# A minibinder for the GRK3 PH domain

The target was the PH domain of rat G protein-coupled receptor kinase 3 (GRK3).

Target sequence: DCIMHGYMLKLGNPFLTQWQRRYFYLFPNRLEWRGEGESRQNLLTMEQIMSVEETQIKDRKCILLRVKGGKQFVLQCESDPEFAQWLKELTCTFN

Starting binder: NSLSPEELKELYSVVKEVGRIEGVKEKEQLVLIAIILGEYSPEQLRKMVKSAKKYLATGDEKEFKREVNEIFEEGERRQ

The two are predicted to dock like this:
Amino acid sequence: DCIMHGYMLKLGNPFLTQWQRRYFYLFPNRLEWRGEGESRQNLLTMEQIMSVEETQIKDRKCILLRVKGGKQFVLQCESDPEFAQWLKELTCTFN
Amino acid sequence: NSLSPEELKELYSVVKEVGRIEGVKEKEQLVLIAIILGEYSPEQLRKMVKSAKKYLATGDEKEFKREVNEIFEEGERRQ
Repeated sequence: DCIMHGYMLKLGNPFLTQWQRRYFYLFPNRLEWRGEGESRQNLLTMEQIMSVEETQIKDRKCILLRVKGGKQFVLQCESDPEFAQWLKELTCTFN
Repeated sequence: NSLSPEELKELYSVVKEVGRIEGVKEKEQLVLIAIILGEYSPEQLRKMVKSAKKYLATGDEKEFKREVNEIFEEGERRQ
């Protein structure tokens, strides 16, 4: 039961602030994505997510996922409507 | 094989200085550090720190980008 899916930019190389375009699927219990050329699907369970926050990197609005164990994921959307929708759905789902 | 406390301080220092040059605010730099620690092995991080220090000394951004990308690609081949 996919809640939402679509492209987002995931921060890949943080030293260079380089973004990787990935296709994401949001399910009630997990967030999945696969990068170009990757042979396996990446997964982050809702139980692993500690917070969903809005932040900025170089004046671009971003969604920050804080994850158990101290890891963080930063996502950027391709439009403001998509940003609002992803932020809303992620926030509602991880709770 | 983890980074020592001194190596972590060095990593924080270079991320802060590179971020300052690149226009990344201090709060944002902490996010970047957390991502860096989660994405790269200690060996890769040591190489990145060395490359960042060279960039800070010379200003050669193109060489820095090439070196960091090479380290990133090296890690992907190991996986």

All structures and binding changes described here were predicted by a computational model, not measured.

## Helix 2 and its neighbours on helix 1

Variant G23Q/I35S was annotated as preserving predicted affinity relative to the starting binder, which remained the working design. The binder's loop residue Gly23 had grazed target Lys58, whereas glutamine found no lasting partner. On helix 2, Ile35 had rested against target Pro14 and Gln72; the smaller serine only brushed Leu11, Gln72 and Val74. Bulk at position 35 seemed dispensable.

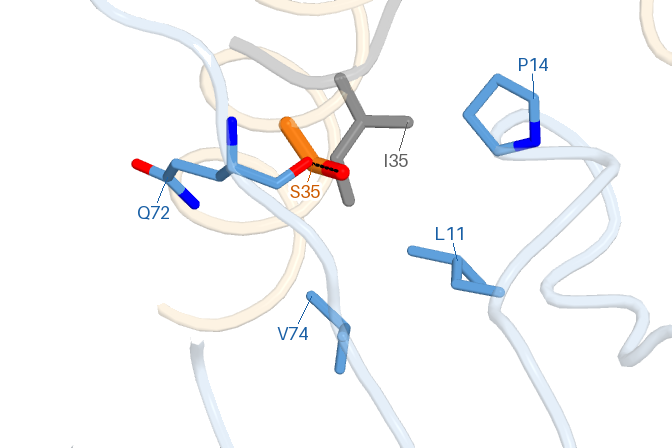
I35S near target Leu11, Pro14, Gln72 and Val74, with the old side chain gray, the new one orange and target residues blue. Throughout, dashed lines are the polar contacts of just the one model drawn; the description keeps to bonds found in a majority of the models.

In the presence of V14S and F72S, modelled binding appeared unaffected, and neither edit was kept. Serine gave up the contact between Val14, on binder helix 1, and target Phe15. Position 72, on helix 4, had no stable contact before or after. Several other binder side chains surrounded Phe15, perhaps making one expendable.

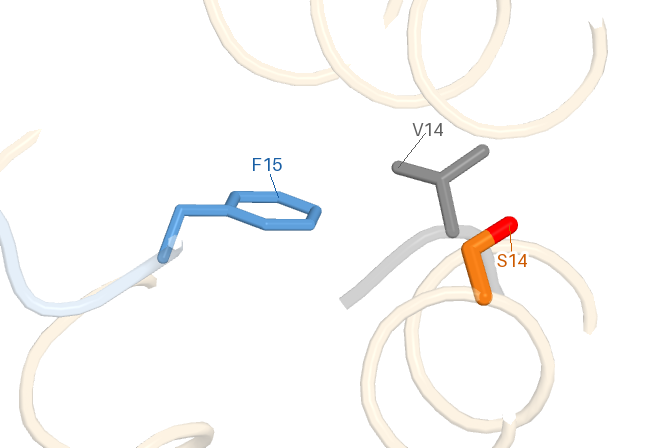
V14S beside target Phe15.

Variant E28R behaved in the model as a severely compromised binder. Glu28, on binder helix 2, had lain against target Gln56 and Ile57, but with arginine the binder could not be placed reliably. A longer, positively charged side chain may be a poor fit so near target Lys58.

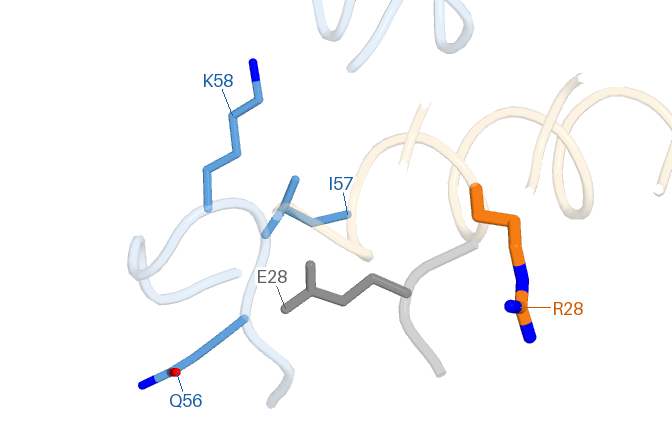
E28R overlaid on the working design's pose, with target Gln56, Ile57 and Lys58.

The V15M/E28L variant's predicted affinity decreased. The binder's Val15, on helix 1, had contacted target Phe15, and Glu28 had contacted Gln56 and Ile57; the variant gave no trustworthy complex. Leucine lacks glutamate's charge and hydrogen-bonding group, while methionine might crowd Phe15, so either edit could have contributed.

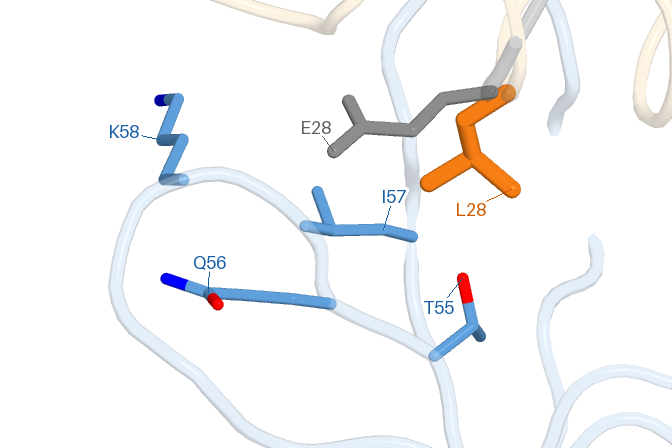
E28L near target Thr55, Gln56, Ile57 and Lys58.

The V18W/I35A variant was compared with the working design, and its computed binding was judged equivalent. Val18, on binder helix 1, had scarcely reached target Phe15, whereas tryptophan lay against it and hydrogen-bonded to its backbone. Alanine at position 35 retained only faint contact with target Pro14 and Gln72. A gain and a loss may have cancelled, or both may have mattered little.

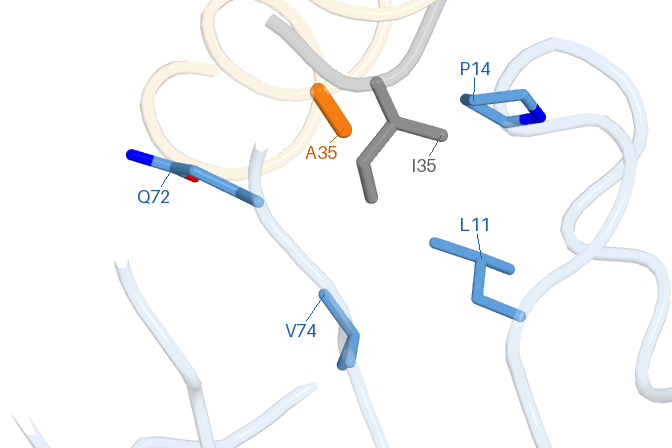
I35A with target Leu11, Pro14, Gln72 and Val74.

Against the working design, V18I/V31K was predicted to bind more weakly. The binder's Val18 had lightly touched target Phe15, and Val31, on helix 2, had skimmed target Leu64, Gln72 and Val74. The new arrangement was uncertain. Putting a charged lysine against that partly nonpolar surface is a plausible cost, although V18I was not tested separately.

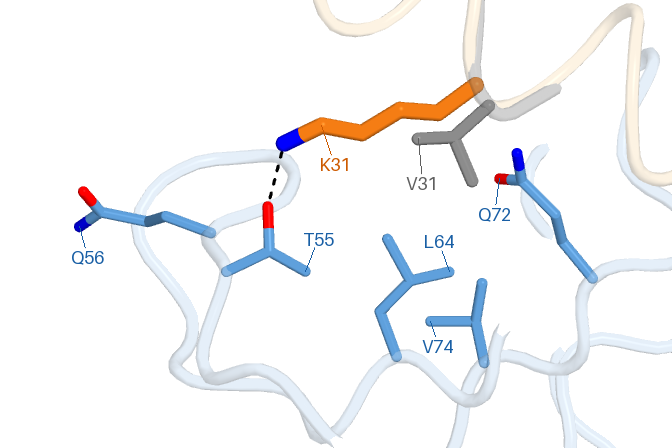
V31K facing target Thr55, Gln56, Leu64, Gln72 and Val74.

## The target loops around Leu16 and Lys58

Variant F72I was classed as affinity-preserving in the prediction and was set aside. The binder's Phe72 had lacked a steady partner, while isoleucine just reached target Gly12. Elsewhere, binder Glu22 and Glu61 settled against target Leu16, and Lys65 against target Gln18. Additional contacts did not by themselves mean stronger predicted binding.

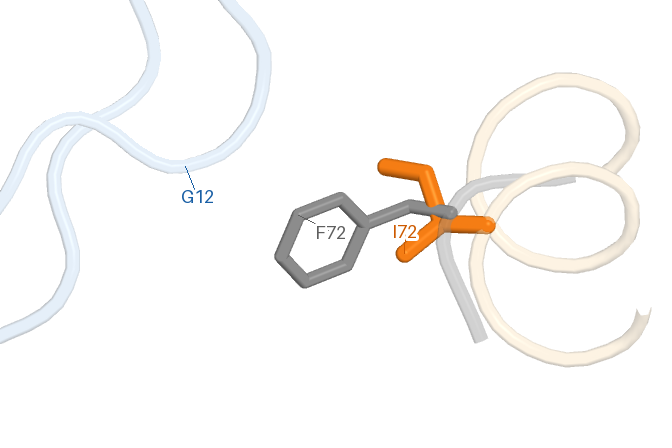
F72I near target Gly12, with the old binder overlaid on the new pose.

With K25H and E28V present, predicted binding appeared greatly diminished. The binder's loop residue Lys25 had grazed target Asp59, next to where Glu28 met Gln56 and Ile57. No dependable pose emerged. Histidine may have weakened a charge attraction, but valine also removed Glu28, and arginine, leucine and valine at that position all accompanied losses.

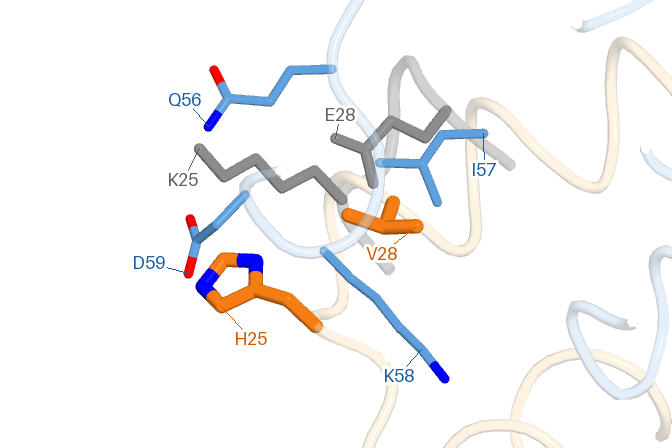
E28V and K25H beside target Gln56, Ile57, Lys58 and Asp59.

Variant K65E behaved computationally as a binder equivalent to the working design. Lys65, on helix 4, had leaned on target Leu16, which the shorter glutamate hardly reached. Meanwhile, binder Gly19 gained a backbone hydrogen bond to target Lys58. Positive charge at position 65 was apparently unnecessary.

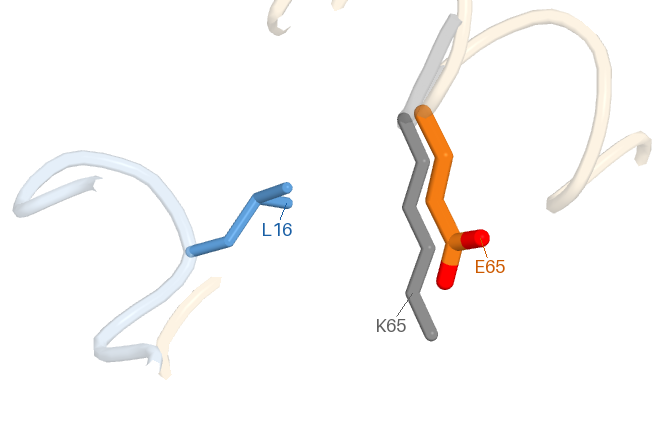
K65E near target Leu16, with the old binder overlaid on the new pose.

The V24M/I36L variant's expected affinity was maintained. In the binder's loop, Met24 kept valine's contact with target Lys58, and on helix 2, Leu36 kept isoleucine's contacts with target Pro14 and Phe15. Both edits preserved nonpolar character, which probably explains the tolerance. Binder Glu76 gained a salt bridge to target Arg22, while Glu28 and Ile35 drew away from target Gln56 and Pro14, respectively.

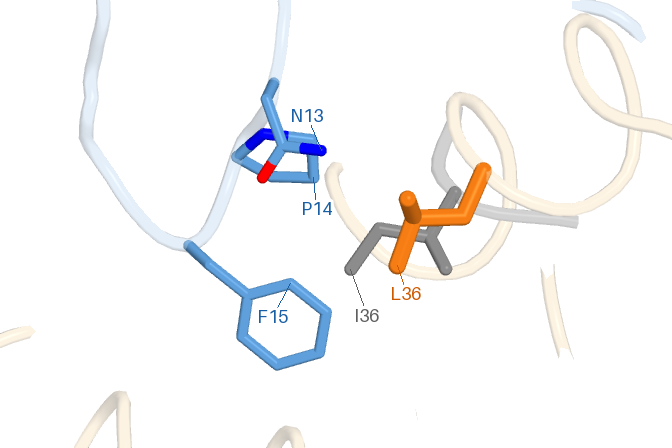
I36L with target Asn13, Pro14 and Phe15.

When L11G/A52L was assessed against the working design, its modelled binding was judged worse. The binder's Leu11, on helix 1, and Ala52, on helix 3, had made only glancing contact with target Phe15, and the variant could not be positioned with confidence. Such slight contacts explain little; glycine may have loosened its helix, or leucine crowded the fold.

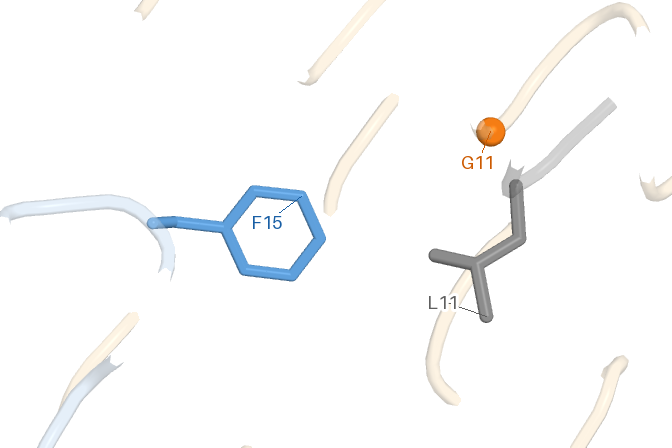
L11G beside target Phe15.

V24D/A34G came out weaker than the working design in predicted binding. The binder's Val24 had rested on target Lys58, and Ala34, on helix 2, had brushed target Gly70 and Gln72. The new contacts could not be established. Although aspartate might attract lysine, it offers less surface to lysine's hydrocarbon stem than valine or methionine does. Glycine could also have contributed.

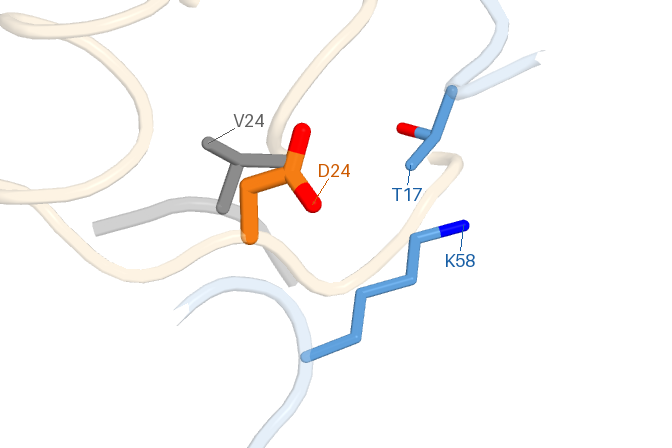
V24D near target Thr17 and Lys58.

## Helix 2 across target Pro14 and Gln72

Variant L32I/I36V was annotated as preserving computed affinity. On binder helix 2, position 32 still met target Pro14, and position 36 still met Pro14 and Phe15. This nonpolar patch seemed to accept modest changes in side-chain shape.

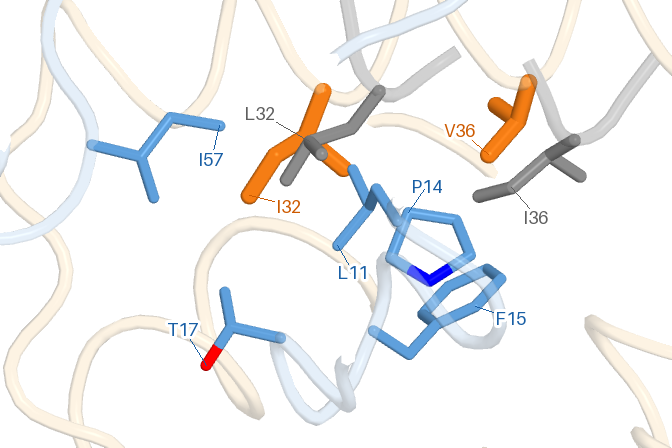
I36V and L32I with target Leu11, Pro14, Phe15, Thr17 and Ile57.

In the presence of L32F and N69H, predicted binding appeared unchanged, leaving the starting binder as the working design. Phe32 kept leucine's contact with target Pro14 and extended to target Leu11 and Ile57. On helix 4, Asn69 had skimmed target Asn13, Leu16 and Gln18, whereas histidine sat against Leu16. Binder Phe72 also met target Asn13. There was evidently room for larger rings, but no clear reward.

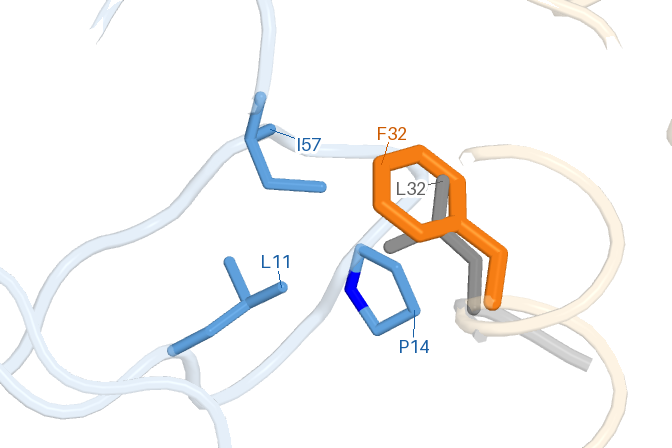
L32F among target Leu11, Pro14 and Ile57.

Variant A34G/E39N behaved in the model as an improved binder and became the working design. Where Ala34 had only grazed target Gly70 and Gln72, Gly34 made a backbone hydrogen bond to Gln72. Further along helix 2, Glu39 had lacked a stable partner, but asparagine lay against Gln72 and hydrogen-bonded to its backbone. Binder Tyr40 gained contact with target Pro14 as Ile35 lost it.

Removing a methyl group may have let the helix approach the target strand, where asparagine's amide could pair with the backbone. Neither edit was isolated, however, and A34G had accompanied a loss when paired with V24D.

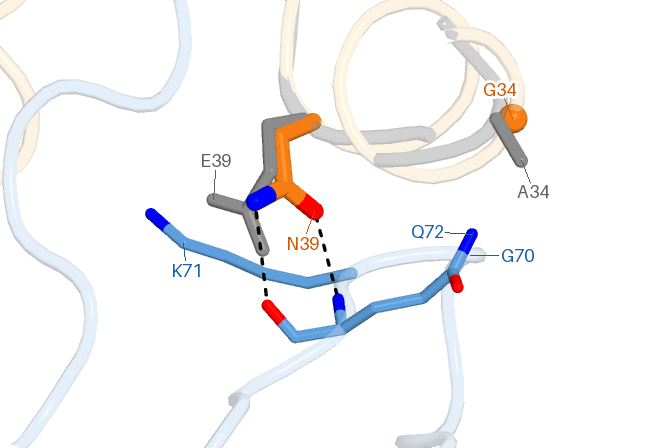
E39N and A34G near target Gly70, Lys71 and Gln72, with the old binder overlaid on the new pose.

## Around target Gly12 to Leu16

The F72I/R77L variant's predicted affinity increased, and both helix 4 edits were carried forward. In the working design, Phe72 had rested on target Asn13; isoleucine only brushed Gly12. Neither arginine nor leucine at position 77 steadily touched the target. Binder Glu22 and Glu61 gained contact with target Leu16, while Ile35 lost contact with target Leu11. Since F72I alone had produced similar Leu16 contacts without benefit, the contacts do not settle whether R77L or the changed background made the difference.

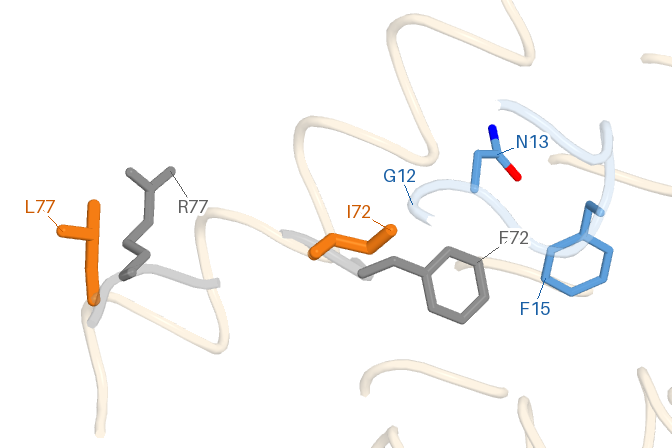
F72I and R77L with target Gly12, Asn13 and Phe15.

The E61R variant was weighed against the working design, and its computed binding was judged better, so the edit was kept. On binder helix 4, arginine lay against target Leu16 as glutamate had. Binder Asn69 gained a hydrogen bond to target Asn13, while binder Leu11 left target Phe15 and Glu22 lost its salt bridge to target Lys58. Arg61 formed no salt bridge itself; its longer stem or a small shift of the binder may have helped.

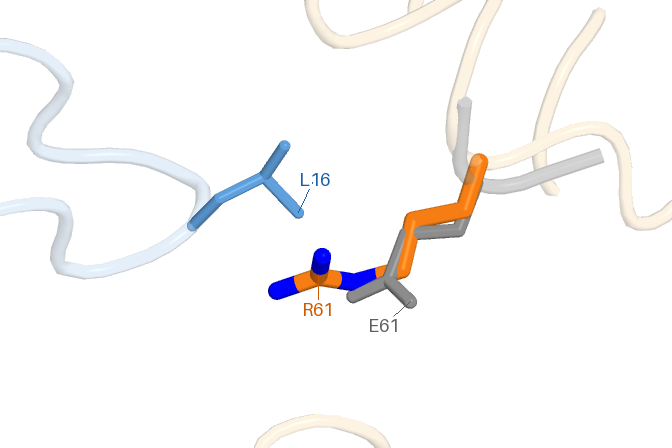
E61R beside target Leu16.

Relative to the working design, Y40M was predicted to bind more weakly and was dropped. The binder's loop residue Tyr40 had lain on target Pro14, while methionine reached both Pro14 and Phe15. Aromatic rings stack favorably on proline, and a flexible chain may have been a poor substitute despite its wider reach.

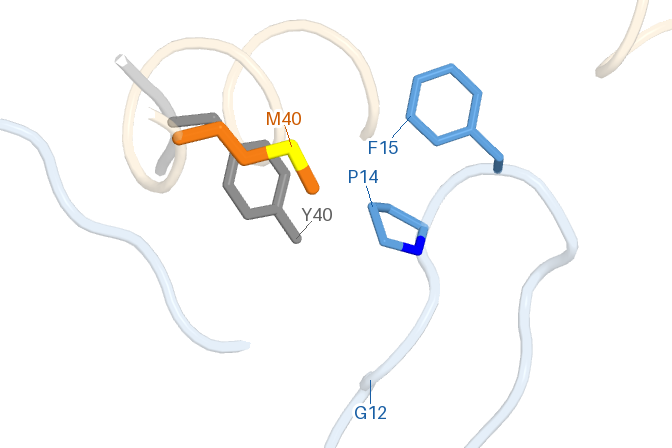
Y40M near target Gly12, Pro14 and Phe15.

## The interface as a whole

The best design carried A34G, E39N, E61R, F72I and R77L. Its predicted binding was far better than the starting binder's, and its interface was modelled with confidence.

Final sequence: NSLSPEELKELYSVVKEVGRIEGVKEKEQLVLIGIILGNYSPEQLRKMVKSAKKYLATGDRKEFKREVNEIIEEGELRQ

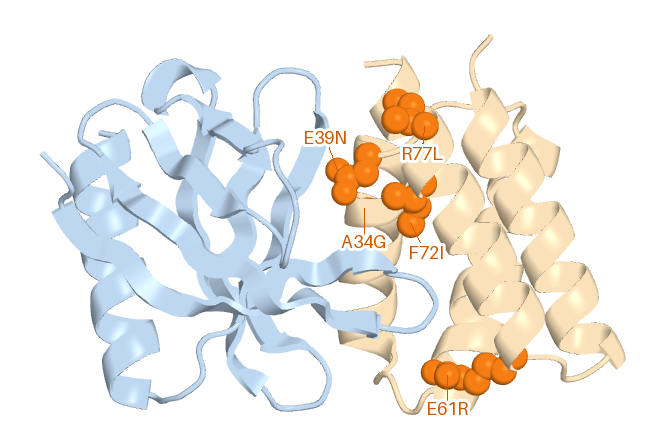
The final complex, with the target pale blue, the binder pale orange and side chains that differ from the start as orange spheres.

The predictions favored nonpolar cover for the target's Pro14, Phe15 and Leu16 loop. Binder Val15, Ile36, Met48 and Phe64 surrounded Phe15, while Phe64 and the long side chains of Glu22, Arg61 and Lys65 met Leu16. Tyrosine was preferred to methionine at position 40, and arginine to glutamate at 61. Positions 32 and 36 tolerated other nonpolar residues.

Around that patch, the predictions favored hydrogen bonding: binder Gly34 and Asn39 with target Gln72, Asn69 with target Asn13, and Glu28 with the backbone of target Lys58. Beside Glu28, a nonpolar residue at binder position 24 supported Lys58, and Lys25 paired with target Asp59.

The clearest change to avoid was replacing the binder's Glu28, even though it lay near the like charge of target Asp59. With less certainty, because the edits came in pairs, the predictions also disfavored aspartate at binder position 24, lysine at 31, and glycine at 11 combined with leucine at 52.